Changes to an antibody Fv against acylphosphatase

The target is acylphosphatase from Planctomycetota: MGESVFHPFATRQAQPYAGSDMERRQVTFQGSVQGVGFRATARTIARGHPVTGWVRNQPDRSVLLEVQGEKSAVDAYLADLRTEMGRLVRAEHAIPSRIDPDEAGFEIRY

The starting Fv, numbered sequentially along each chain: VH: QVQLQQSGPELVRPGASVKMSCKASGYTFTSYYMHWVKQRPGQALEWIGMINPYNGEETLNQKFRGKATLNVDKSSNTAYMQLSSLTSEDSAVYYCARLFFLSDYWGQGTTLTVSS VL: DIQMTQSPASLSASVGETVTITCRASENDDIVVTWYQQKQGKSPQLLVYNTDNLAEGVPSRFSGSGSGTQFSLKINSLQPEDFGGYFCQHDDGLTTTFGGGTKLEVK

Here is the predicted structure of the unmutated complex.
């Protein structure tokens, strides 16, 4: 169940805003997206962008992806993924997600 | 149109340092890693490292630690590489590249000649 | 670090021949390979990404294949413009490693 109410990552902090430049998105892709190399392509594209995250097949035959980084990097990553795989996607739904400050790389999950 | 324009050829003496540039245009500079690659005449490509242009964080090939330093200037969309303690082994063509496995963009290369 | 061993280092062939260039990874760790062509005096050009996907505009006579630690670039029916350098590459998300290269020359 995706978030239906927006909860900003950060409210007020006592520290500098260094972490406020980061964002994380959880994206659900629906369509003919499993068994077609979607996850492998998502990982490959992530190697060119300064982003971290993961991608997983879901039991309902959708693909769930989480990606974090600076906003323009996340936007560029998702735009490139749409360019390569968008023909197979009937719907894409994105919601904000919580930053994982210790995350490294981009992986396929099962 | 994506373009990576590198600085002109350099002729330097052994022991000196050199700084070369790579000006990016046609895309959002901070959204992609910038890579640097060395190629001596007739030899293979050697990956030097990459930099996240948003926060300036570099990742270097261990071979080039202490030799190469990567920087960016976000306001001018320009990446820089400095090479220090130059020897004749550093004479090569150096490329900047935006490596994105579906589509790559390479600069034209900067020729460095280290000559006594 | 994963080493990429490319062979042969030099290859002579005639127009119309089929050639195969190989690249071997030192470890089997979910390796995928990128192939580049480099004409003399030019920057590299992408041929194949993700082991077997042809880049946009690359002629269908090029194909990539492989799995595990063994990867190949095959060029069917060589054309005059195919002579030059070829490199494999692996990127593990942190570092990038190139193969030693293959010089494809006209016989």
């Amino acid at each position: 169940m995706g978030e239906s109410v927006f909860h900003p990552f950060a409210t007020r902090q006592a520290q500098p805003y260094a972490g406020s430049d980061m964002e994380r998105r959880q994206v659900t892709f629906q369509g003919s997206v499993q068994g077609v190399g979607f996850r492998a392509t998502a990982r490959t594209i992530a190697r060119g962008h300064p982003v971290t995250g993961w991608v997983r097949n879901q039991p309902d035959r959708s693909v769930l992806l989480e990606v974090q980084g600076e906003k323009s990097a996340v936007d560029a990553y998702l735009a490139d993924l749409r360019t390569e795989m968008g023909r197979l996607v009937r719907a894409e739904h994105a919601i904000p997600s919580r930053i994982d400050p210790d995350e490294a790389g981009f992986e396929i999950r099962y | 149109q994506v373009q990576l324009q590198q600085s002109g050829p350099e002729l330097v003496r052994p022991g000196a340092s050199v700084k070369m540039s790579c000006k990016a245009s046609g895309y959002t500079f901070t959204s992609y890693y910038m890579h640097w690659v060395k190629q001596r005449p007739g030899q293979a490509l050697e990956w030097i490292g990459m930099i996240n242009p948003y926060n300036g964080e570099e990742t270097l090939n261990q071979k080039f630690r202490g030799k190469a330093t990567l920087n960016v200037d976000k306001s001018s969309n320009t990446a820089y590489m400095q090479l220090s303690s130059l020897t004749s082994e550093d004479s090569a063509v150096y490329y900047c590249a935006r490596l994105f496995f579906l589509s790559d963009y390479w600069g034209q290369g900067t020729t460095l000649t280290v000559s006594s | 670090d994963i080493q990429m061993t490319q062979s042969p280092a030099s290859l002579s062939a005639s127009v119309g021949e089929t050639v195969t260039i190989t690249c071997r990874a030192s470890e089997n760790d979910d390796i995928v390979v990128t192939w580049y062509q480099q004409k003399q005096g030019k920057s590299p050009q992408l041929l194949v990404y993700n082991t077997d996907n042809l880049a946009e505009g690359v002629p269908s006579r090029f194909s990539g294949s492989g799995s595990g630690t063994q990867f190949s670039l095959k060029i069917n029916s060589l054309q005059p413009e195919d002579f030059g350098g070829y490199f494999c590459q692996h990127d593990d998300g942190l570092t990038t490693t190139f193969g030693g290269g293959t010089k494809l020359e006209v016989k």

All structures and binding outcomes here come from a prediction model, and none has been measured.

1. This step puts glutamate in place of heavy-chain Tyr33 (CDR-H1) and arginine in place of light-chain Tyr49 (framework). Tyr33 lies against target His49 and Pro50 and makes a backbone-to-backbone hydrogen bond with target Gly48, while Tyr49 hydrogen-bonds to target Glu84. The pair badly underperforms the starting design in silico, so the start remains the reference. No reliable pose emerges, and either change could be responsible.

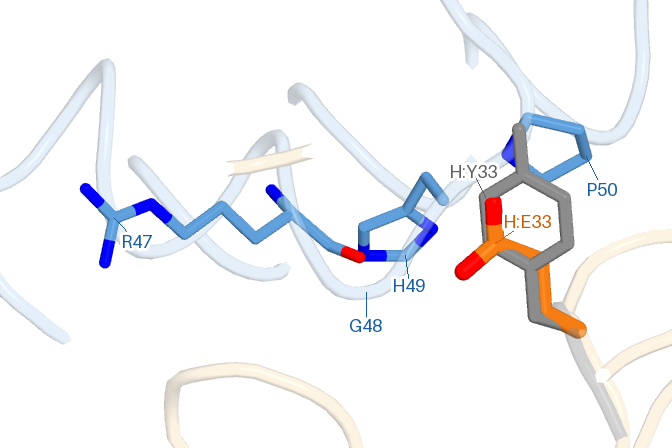
Glutamate in place of heavy-chain Tyr33, overlaid on the earlier pose near target Gly48, His49 and Pro50, with the old side chain gray, the new one orange and the target blue. Dashes in these pictures mark polar contacts in a single prediction; some don't hold up in repeat predictions, and the text doesn't count them.

2. Leucine goes in place of heavy-chain Asn52 (CDR-H2), which rests against target Pro50. In silico, it underperforms the reference by a wide margin and is dropped. The model cannot place the antibody with confidence. Leucine might seem a natural partner for proline, but the small polar amide may be needed to shape the binder's loop.

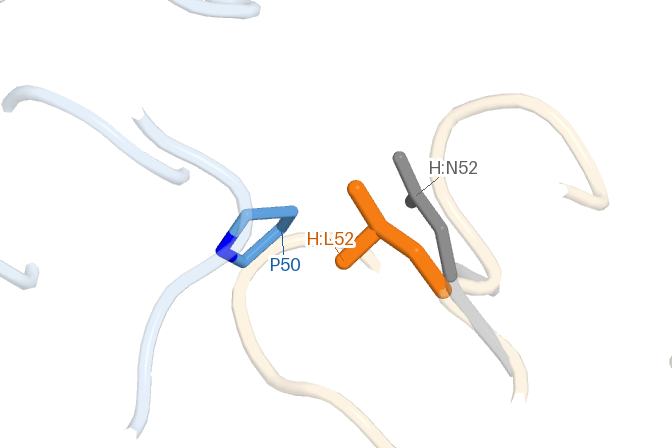
Leucine in place of heavy-chain Asn52, overlaid on the earlier pose beside target Pro50.

3. Next come arginine in place of heavy-chain Phe100 (CDR-H3) and glutamate in place of light-chain Asp91 (CDR-L3). Phe100 contacts target Asp80, and the backbone of Asp91 hydrogen-bonds to target Arg47. The variant roughly matches the reference in silico and is not kept. Arg100 forms a salt bridge with Asp80, and Glu91 keeps the backbone bond while leaning on Arg47. An exposed salt bridge may barely repay the water it displaces, or the two changes may offset each other.

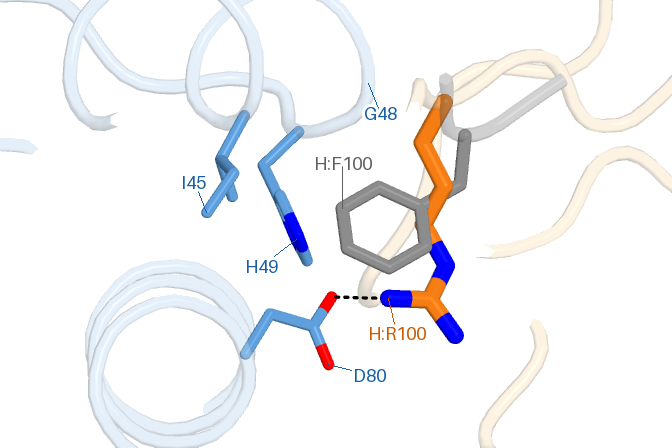
Arginine in place of heavy-chain Phe100, with target Ile45, Gly48, His49 and Asp80.

4. Arginine goes in place of both heavy-chain Tyr33, at target Gly48, His49 and Pro50, and heavy-chain Phe101 (CDR-H3), which lies against helical target residues Thr44 and Arg47. This combination heavily underperforms in silico and is discarded. Arg33 keeps the old contacts and adds hydrogen bonds to the target backbone at Ala46, His49 and Val51, while Arg101 moves to a salt bridge with target Asp80. These polar gains may not make up for the lost rings, though the step cannot separate the two changes.

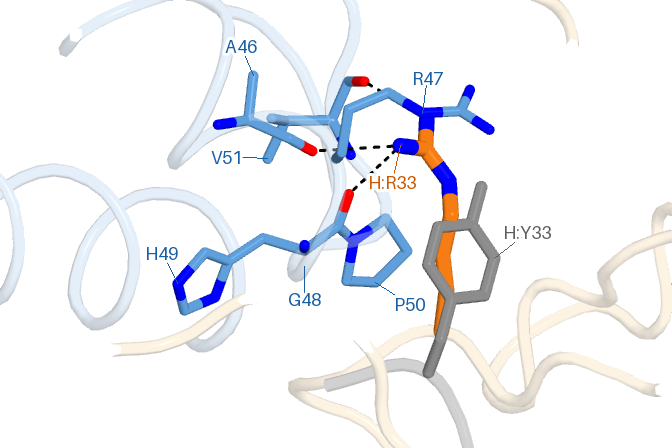
Arginine in place of heavy-chain Tyr33, with the target stretch from Ala46 to Val51.

5. Here the change is glutamine in place of light-chain Asp91, which holds target Arg47 through its backbone. It outperforms the reference in silico and becomes the new one. Gln91 keeps that bond, lies along Arg47 and also hydrogen-bonds to the arginine's backbone. The longer side chain probably helps by reaching that backbone with an amide, which can donate a hydrogen bond as aspartate cannot. Elsewhere, light-chain Asp30 gains a salt bridge with target Arg43, and light-chain Tyr49 loses its bond to target Glu84.

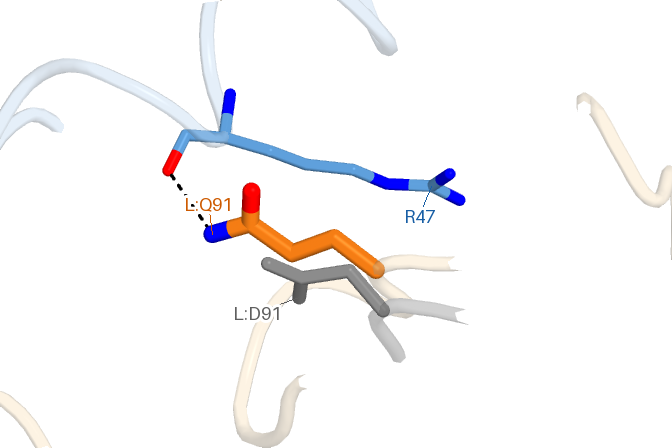
Glutamine in place of light-chain Asp91, beside target Arg47.

6. Arginine in place of heavy-chain Tyr33 is now tried alone, where the ring covers target His49 and Pro50 and the backbone meets target Gly48. The result underperforms severely in silico and is set aside. No trustworthy pose is found. This change could therefore account for step 4 by itself, perhaps because a flexible, charged chain is a poor substitute for a flat ring.

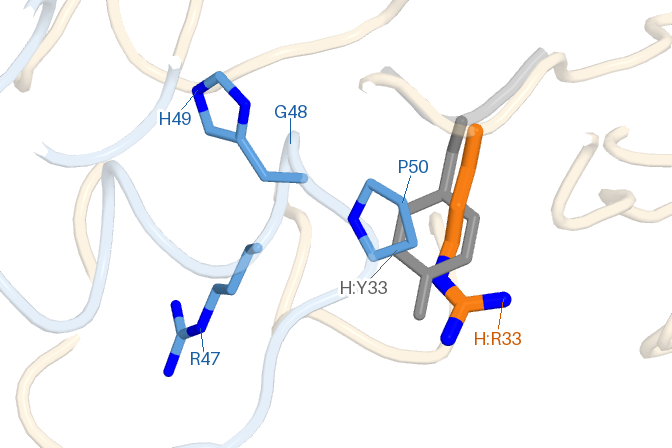
Arginine in place of heavy-chain Tyr33, overlaid on the earlier pose near target Arg47, Gly48, His49 and Pro50.

7. This step has aspartate in place of light-chain Asn50 (CDR-L2), which only grazes target Thr41 in the reference. It greatly underperforms in silico, and asparagine stays. Asp50 just brushes target Thr44, and light-chain Gln91 loses its bond to the backbone of target Arg47. The residue's own contacts explain little, but a charge with no partner may unsettle the light chain's fit.

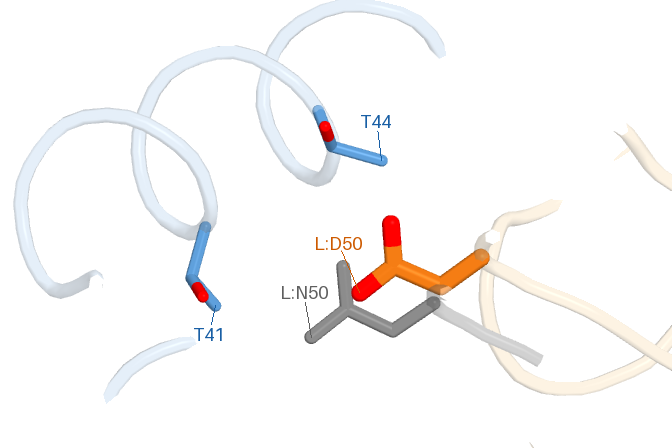
Aspartate in place of light-chain Asn50, near target Thr41 and Thr44.

8. The changes are methionine in place of heavy-chain Phe101 and alanine in place of light-chain Asp30 (CDR-L1). Phe101 now nestles among target Thr41, Thr44, Ile45 and Glu84, and Asp30 makes the salt bridge with target Arg43. Together they underperform in silico by a large margin, and neither is kept. Met101 retains its neighbors except Thr41, Ala30 scarcely reaches Arg43, and light-chain Gln91 again loses its bond to the target backbone. The missing salt bridge and the missing ring are both plausible causes.

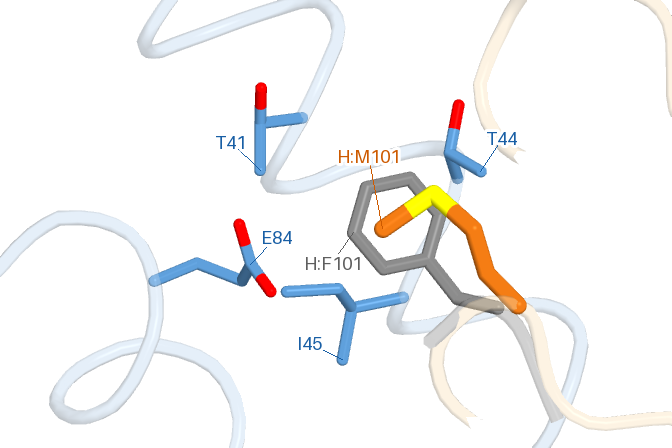
Methionine in place of heavy-chain Phe101, with target Thr41, Thr44, Ile45 and Glu84.

9. Histidine goes in place of heavy-chain Tyr33, the residue facing target Gly48, His49 and Pro50. In silico it sharply underperforms the reference, which stands. His33 touches only Pro50, so the His49 contact and the Gly48 backbone bond are gone, as is light-chain Gln91's bond to the backbone of target Arg47. A smaller, more polar ring seems unable to seat this loop as tyrosine does.

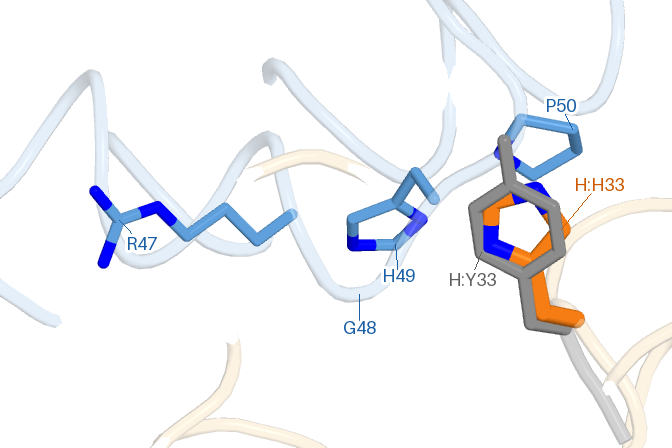
Histidine in place of heavy-chain Tyr33, with target Arg47, Gly48, His49 and Pro50.

10. Now arginine stands in place of heavy-chain Tyr54 (CDR-H2), which hydrogen-bonds to target Asp21 and lies against both it and target Glu70. The variant underperforms drastically in silico and is not carried forward. Its placement on the target is too uncertain to read. Although the acidic neighbors suit a positive charge, the ring's shape may matter more.

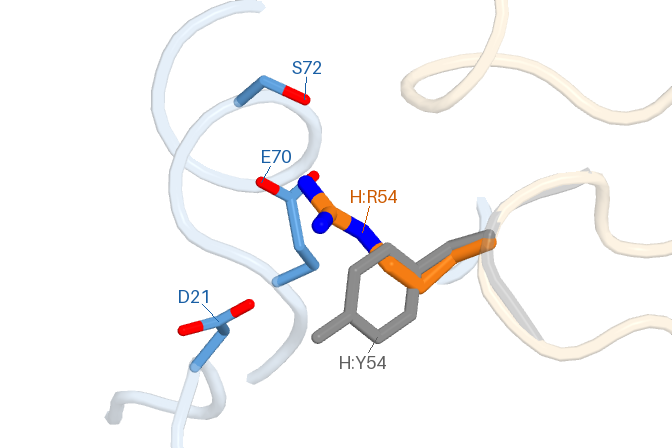
Arginine in place of heavy-chain Tyr54, overlaid on the earlier pose near target Asp21, Glu70 and Ser72.

11. The change is glutamate in place of light-chain Gln91, which lies along target Arg47 and bonds to its backbone. It strongly underperforms in silico, so glutamine stays. Glu91 keeps its own backbone bond and gains a salt bridge with Arg47, but loses the bond to the arginine's backbone. The antibody also repositions, with heavy-chain Phe100 leaving target Ile45 and Asp80 for Arg47. Losing the amide donor may trigger this, although glutamate was tolerated in the different setting of step 3.

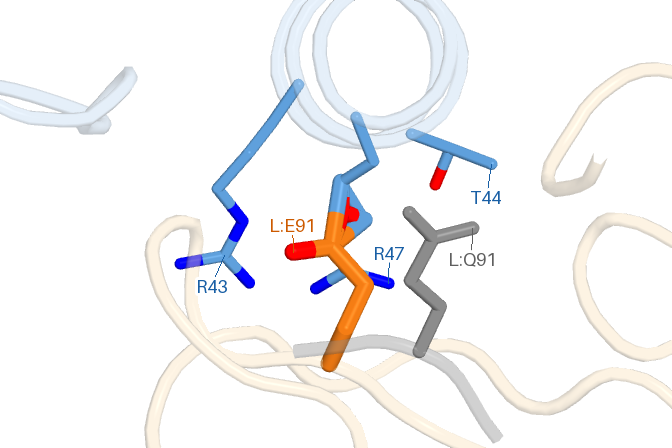
Glutamate in place of light-chain Gln91, with target Arg43, Thr44 and Arg47.

12. Alanine goes in place of heavy-chain Ser31 (CDR-H1), which hydrogen-bonds to the side chain and backbone of target Ser72 and, through its own backbone, to target His49. This outperforms the reference in silico and takes over from it, with light-chain Gln91 retained. Ala31 keeps only the His49 bond, so the contacts don't explain the gain. Possibly the hydroxyl's bonds were worth less than the cost of pulling it out of water.

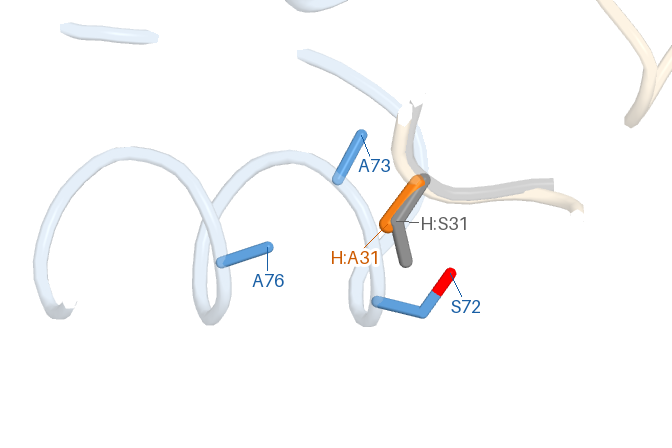
Alanine in place of heavy-chain Ser31, near target Ser72, Ala73 and Ala76.

13. This step pairs glutamine in place of heavy-chain Phe100 with leucine in place of heavy-chain Phe101. The first ring touches target Ile45 and Asp80, and the second target Thr41, Thr44, Ile45 and Glu84. In silico the pair runs about level with the reference and is not adopted. Gln100 hydrogen-bonds to Asp80, and Leu101 loses only Thr41. Heavy-chain Leu102 picks up target Asp80 and Thr83, and heavy-chain Tyr33 closes on target Gly48. These gains may compensate for the rings, neither of which appears essential.

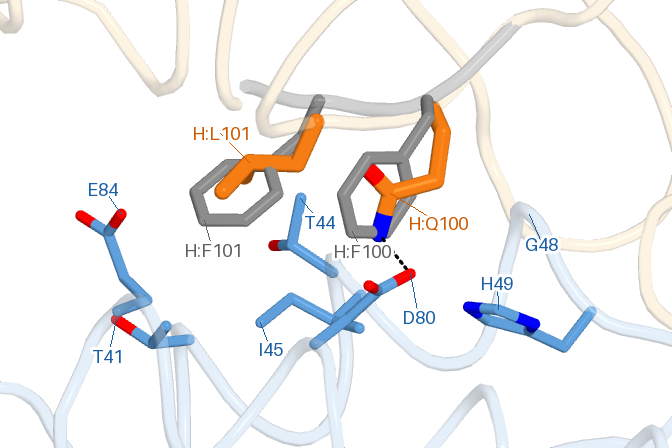
Glutamine and leucine in place of heavy-chain Phe100 and Phe101, with target Thr41, Thr44, Ile45, Asp80 and Glu84.

14. Arginine in place of heavy-chain Tyr54 is tried on the Ala31 reference, where the tyrosine still contacts target Asp21 and Glu70. It underperforms heavily in silico and is dropped. This time there is a pose to read, in which Arg54 forms a salt bridge with Asp21 and touches target Met22 and Glu70. Heavy-chain Thr30 also bonds to Glu70, and light-chain Gln91 settles against target Arg47. The added contacts don't explain the loss, but as in step 10, a rigid ring may fit better than a mobile charge.

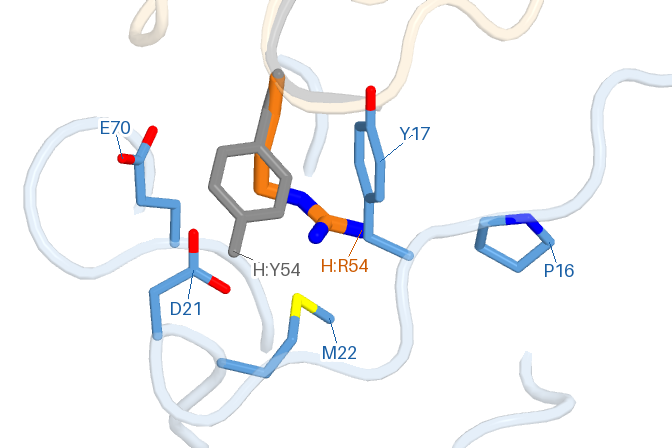
Arginine in place of heavy-chain Tyr54, with the old binder overlaid on the new pose near target Asp21, Met22 and Glu70.

15. Glutamine in place of heavy-chain Phe100, which touches target Ile45 and Asp80, comes with phenylalanine in place of heavy-chain Leu102 (CDR-H3), which touches target Glu84. The variant is on a par with the reference in silico, and nothing is carried forward. The antibody sits differently, with Gln100 bonding to target His49 and the Ile45 backbone, Phe102 against target Asp80 and Thr83, and heavy-chain Tyr33 touching target Gly48. The loop seems to exchange one workable fit for another.

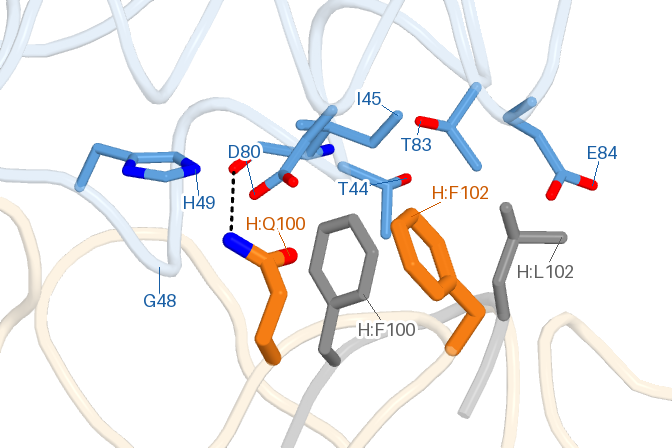
Glutamine and phenylalanine in place of heavy-chain Phe100 and Leu102, with target Ile45, His49, Asp80, Thr83 and Glu84.

16. Here glutamine in place of heavy-chain Phe100 is combined with aspartate in place of light-chain Gln91, restoring the starting residue there. Phe100 touches target Ile45 and Asp80, and Gln91 bonds to the backbone of target Arg47. The pair outperforms the reference in silico and replaces it. Gln100 lies against Ile45 and hydrogen-bonds to its backbone, to target His49 and to Asp80. Asp91 keeps its own backbone bond and forms a salt bridge with Arg47. Heavy-chain Leu102 reaches Ile45, while heavy-chain Phe101 leaves it and target Thr44 and Glu84. Neither change can take sole credit, and since glutamine beat aspartate in step 5, the two positions may depend on each other.

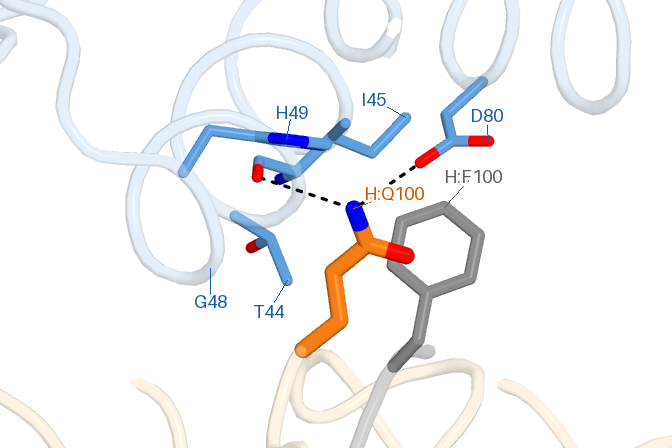
Glutamine in place of heavy-chain Phe100, with target Thr44, Ile45, Gly48, His49 and Asp80.

17. Tyrosine goes in place of heavy-chain Thr28 (CDR-H1), which only skims target Ser72. It underperforms in silico by a long way and is not kept. Tyr28 finds no lasting contact, and the antibody moves. Heavy-chain Phe101 returns to target Thr44, Ile45 and Glu84, while heavy-chain Tyr32 stops resting on target Asp80 and heavy-chain Leu102 leaves Ile45. The added bulk may disturb the loop without offering anything in return.

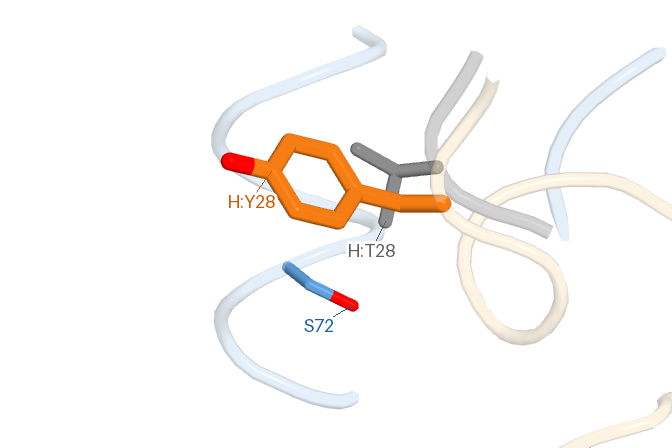
Tyrosine in place of heavy-chain Thr28, near target Ser72.

The best design overall comes from step 16. It greatly outperforms the start in silico, has a confidently predicted interface, and differs only by heavy-chain Ala31 and Gln100.

Its sequence is: VH: QVQLQQSGPELVRPGASVKMSCKASGYTFTAYYMHWVKQRPGQALEWIGMINPYNGEETLNQKFRGKATLNVDKSSNTAYMQLSSLTSEDSAVYYCARLQFLSDYWGQGTTLTVSS VL: DIQMTQSPASLSASVGETVTITCRASENDDIVVTWYQQKQGKSPQLLVYNTDNLAEGVPSRFSGSGSGTQFSLKINSLQPEDFGGYFCQHDDGLTTTFGGGTKLEVK

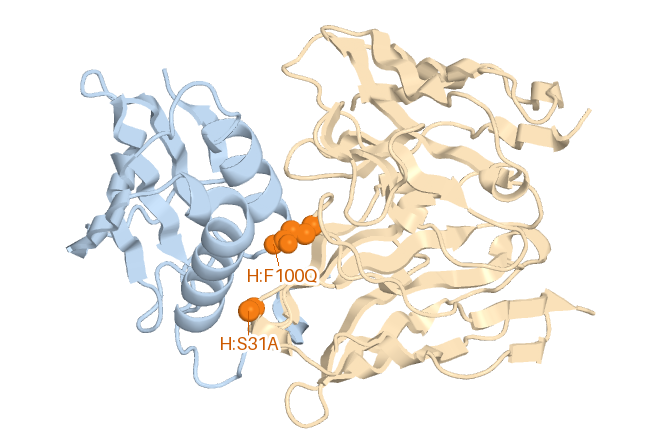
The whole final complex, with the target pale blue, the binder pale orange and the side chains that differ from the start as orange spheres.

The predictions favor a binder that grips the target's helix around Arg43 to Gly48, the loop at His49 and Pro50, and the neighboring helix bearing Asp80. They favor tyrosine at heavy-chain 33 over Gly48, His49 and Pro50, asparagine at heavy-chain 52 beside Pro50, and tyrosine at heavy-chain 54 against Asp21 and Glu70. Heavy-chain Tyr32, never varied, covers target His49, Ala76 and Asp80, and a small alanine is preferred next to it at 31.

CDR-H3 is more forgiving. The favored arrangement has an amide at heavy-chain 100 linking target Ile45, His49 and Asp80, followed by hydrophobic side chains at 101 and 102 against target Arg47, Thr44, Ile45 and Glu84. On the light chain, it has Asp30 facing target Arg43, neutral Asn50 at target Thr44, and Asp91 at target Arg47. Position 91 depends on context, with glutamine favored alongside heavy-chain Phe100 and aspartate doing well alongside Gln100.

The predictions weigh against replacing heavy-chain Tyr33 or Tyr54, and against leucine at heavy-chain 52, a bulky ring at heavy-chain 28 and aspartate at light-chain 50. They also caution against trading a well-fitted side chain for a salt bridge, since added charge pairs often bring no predicted gain in binding here.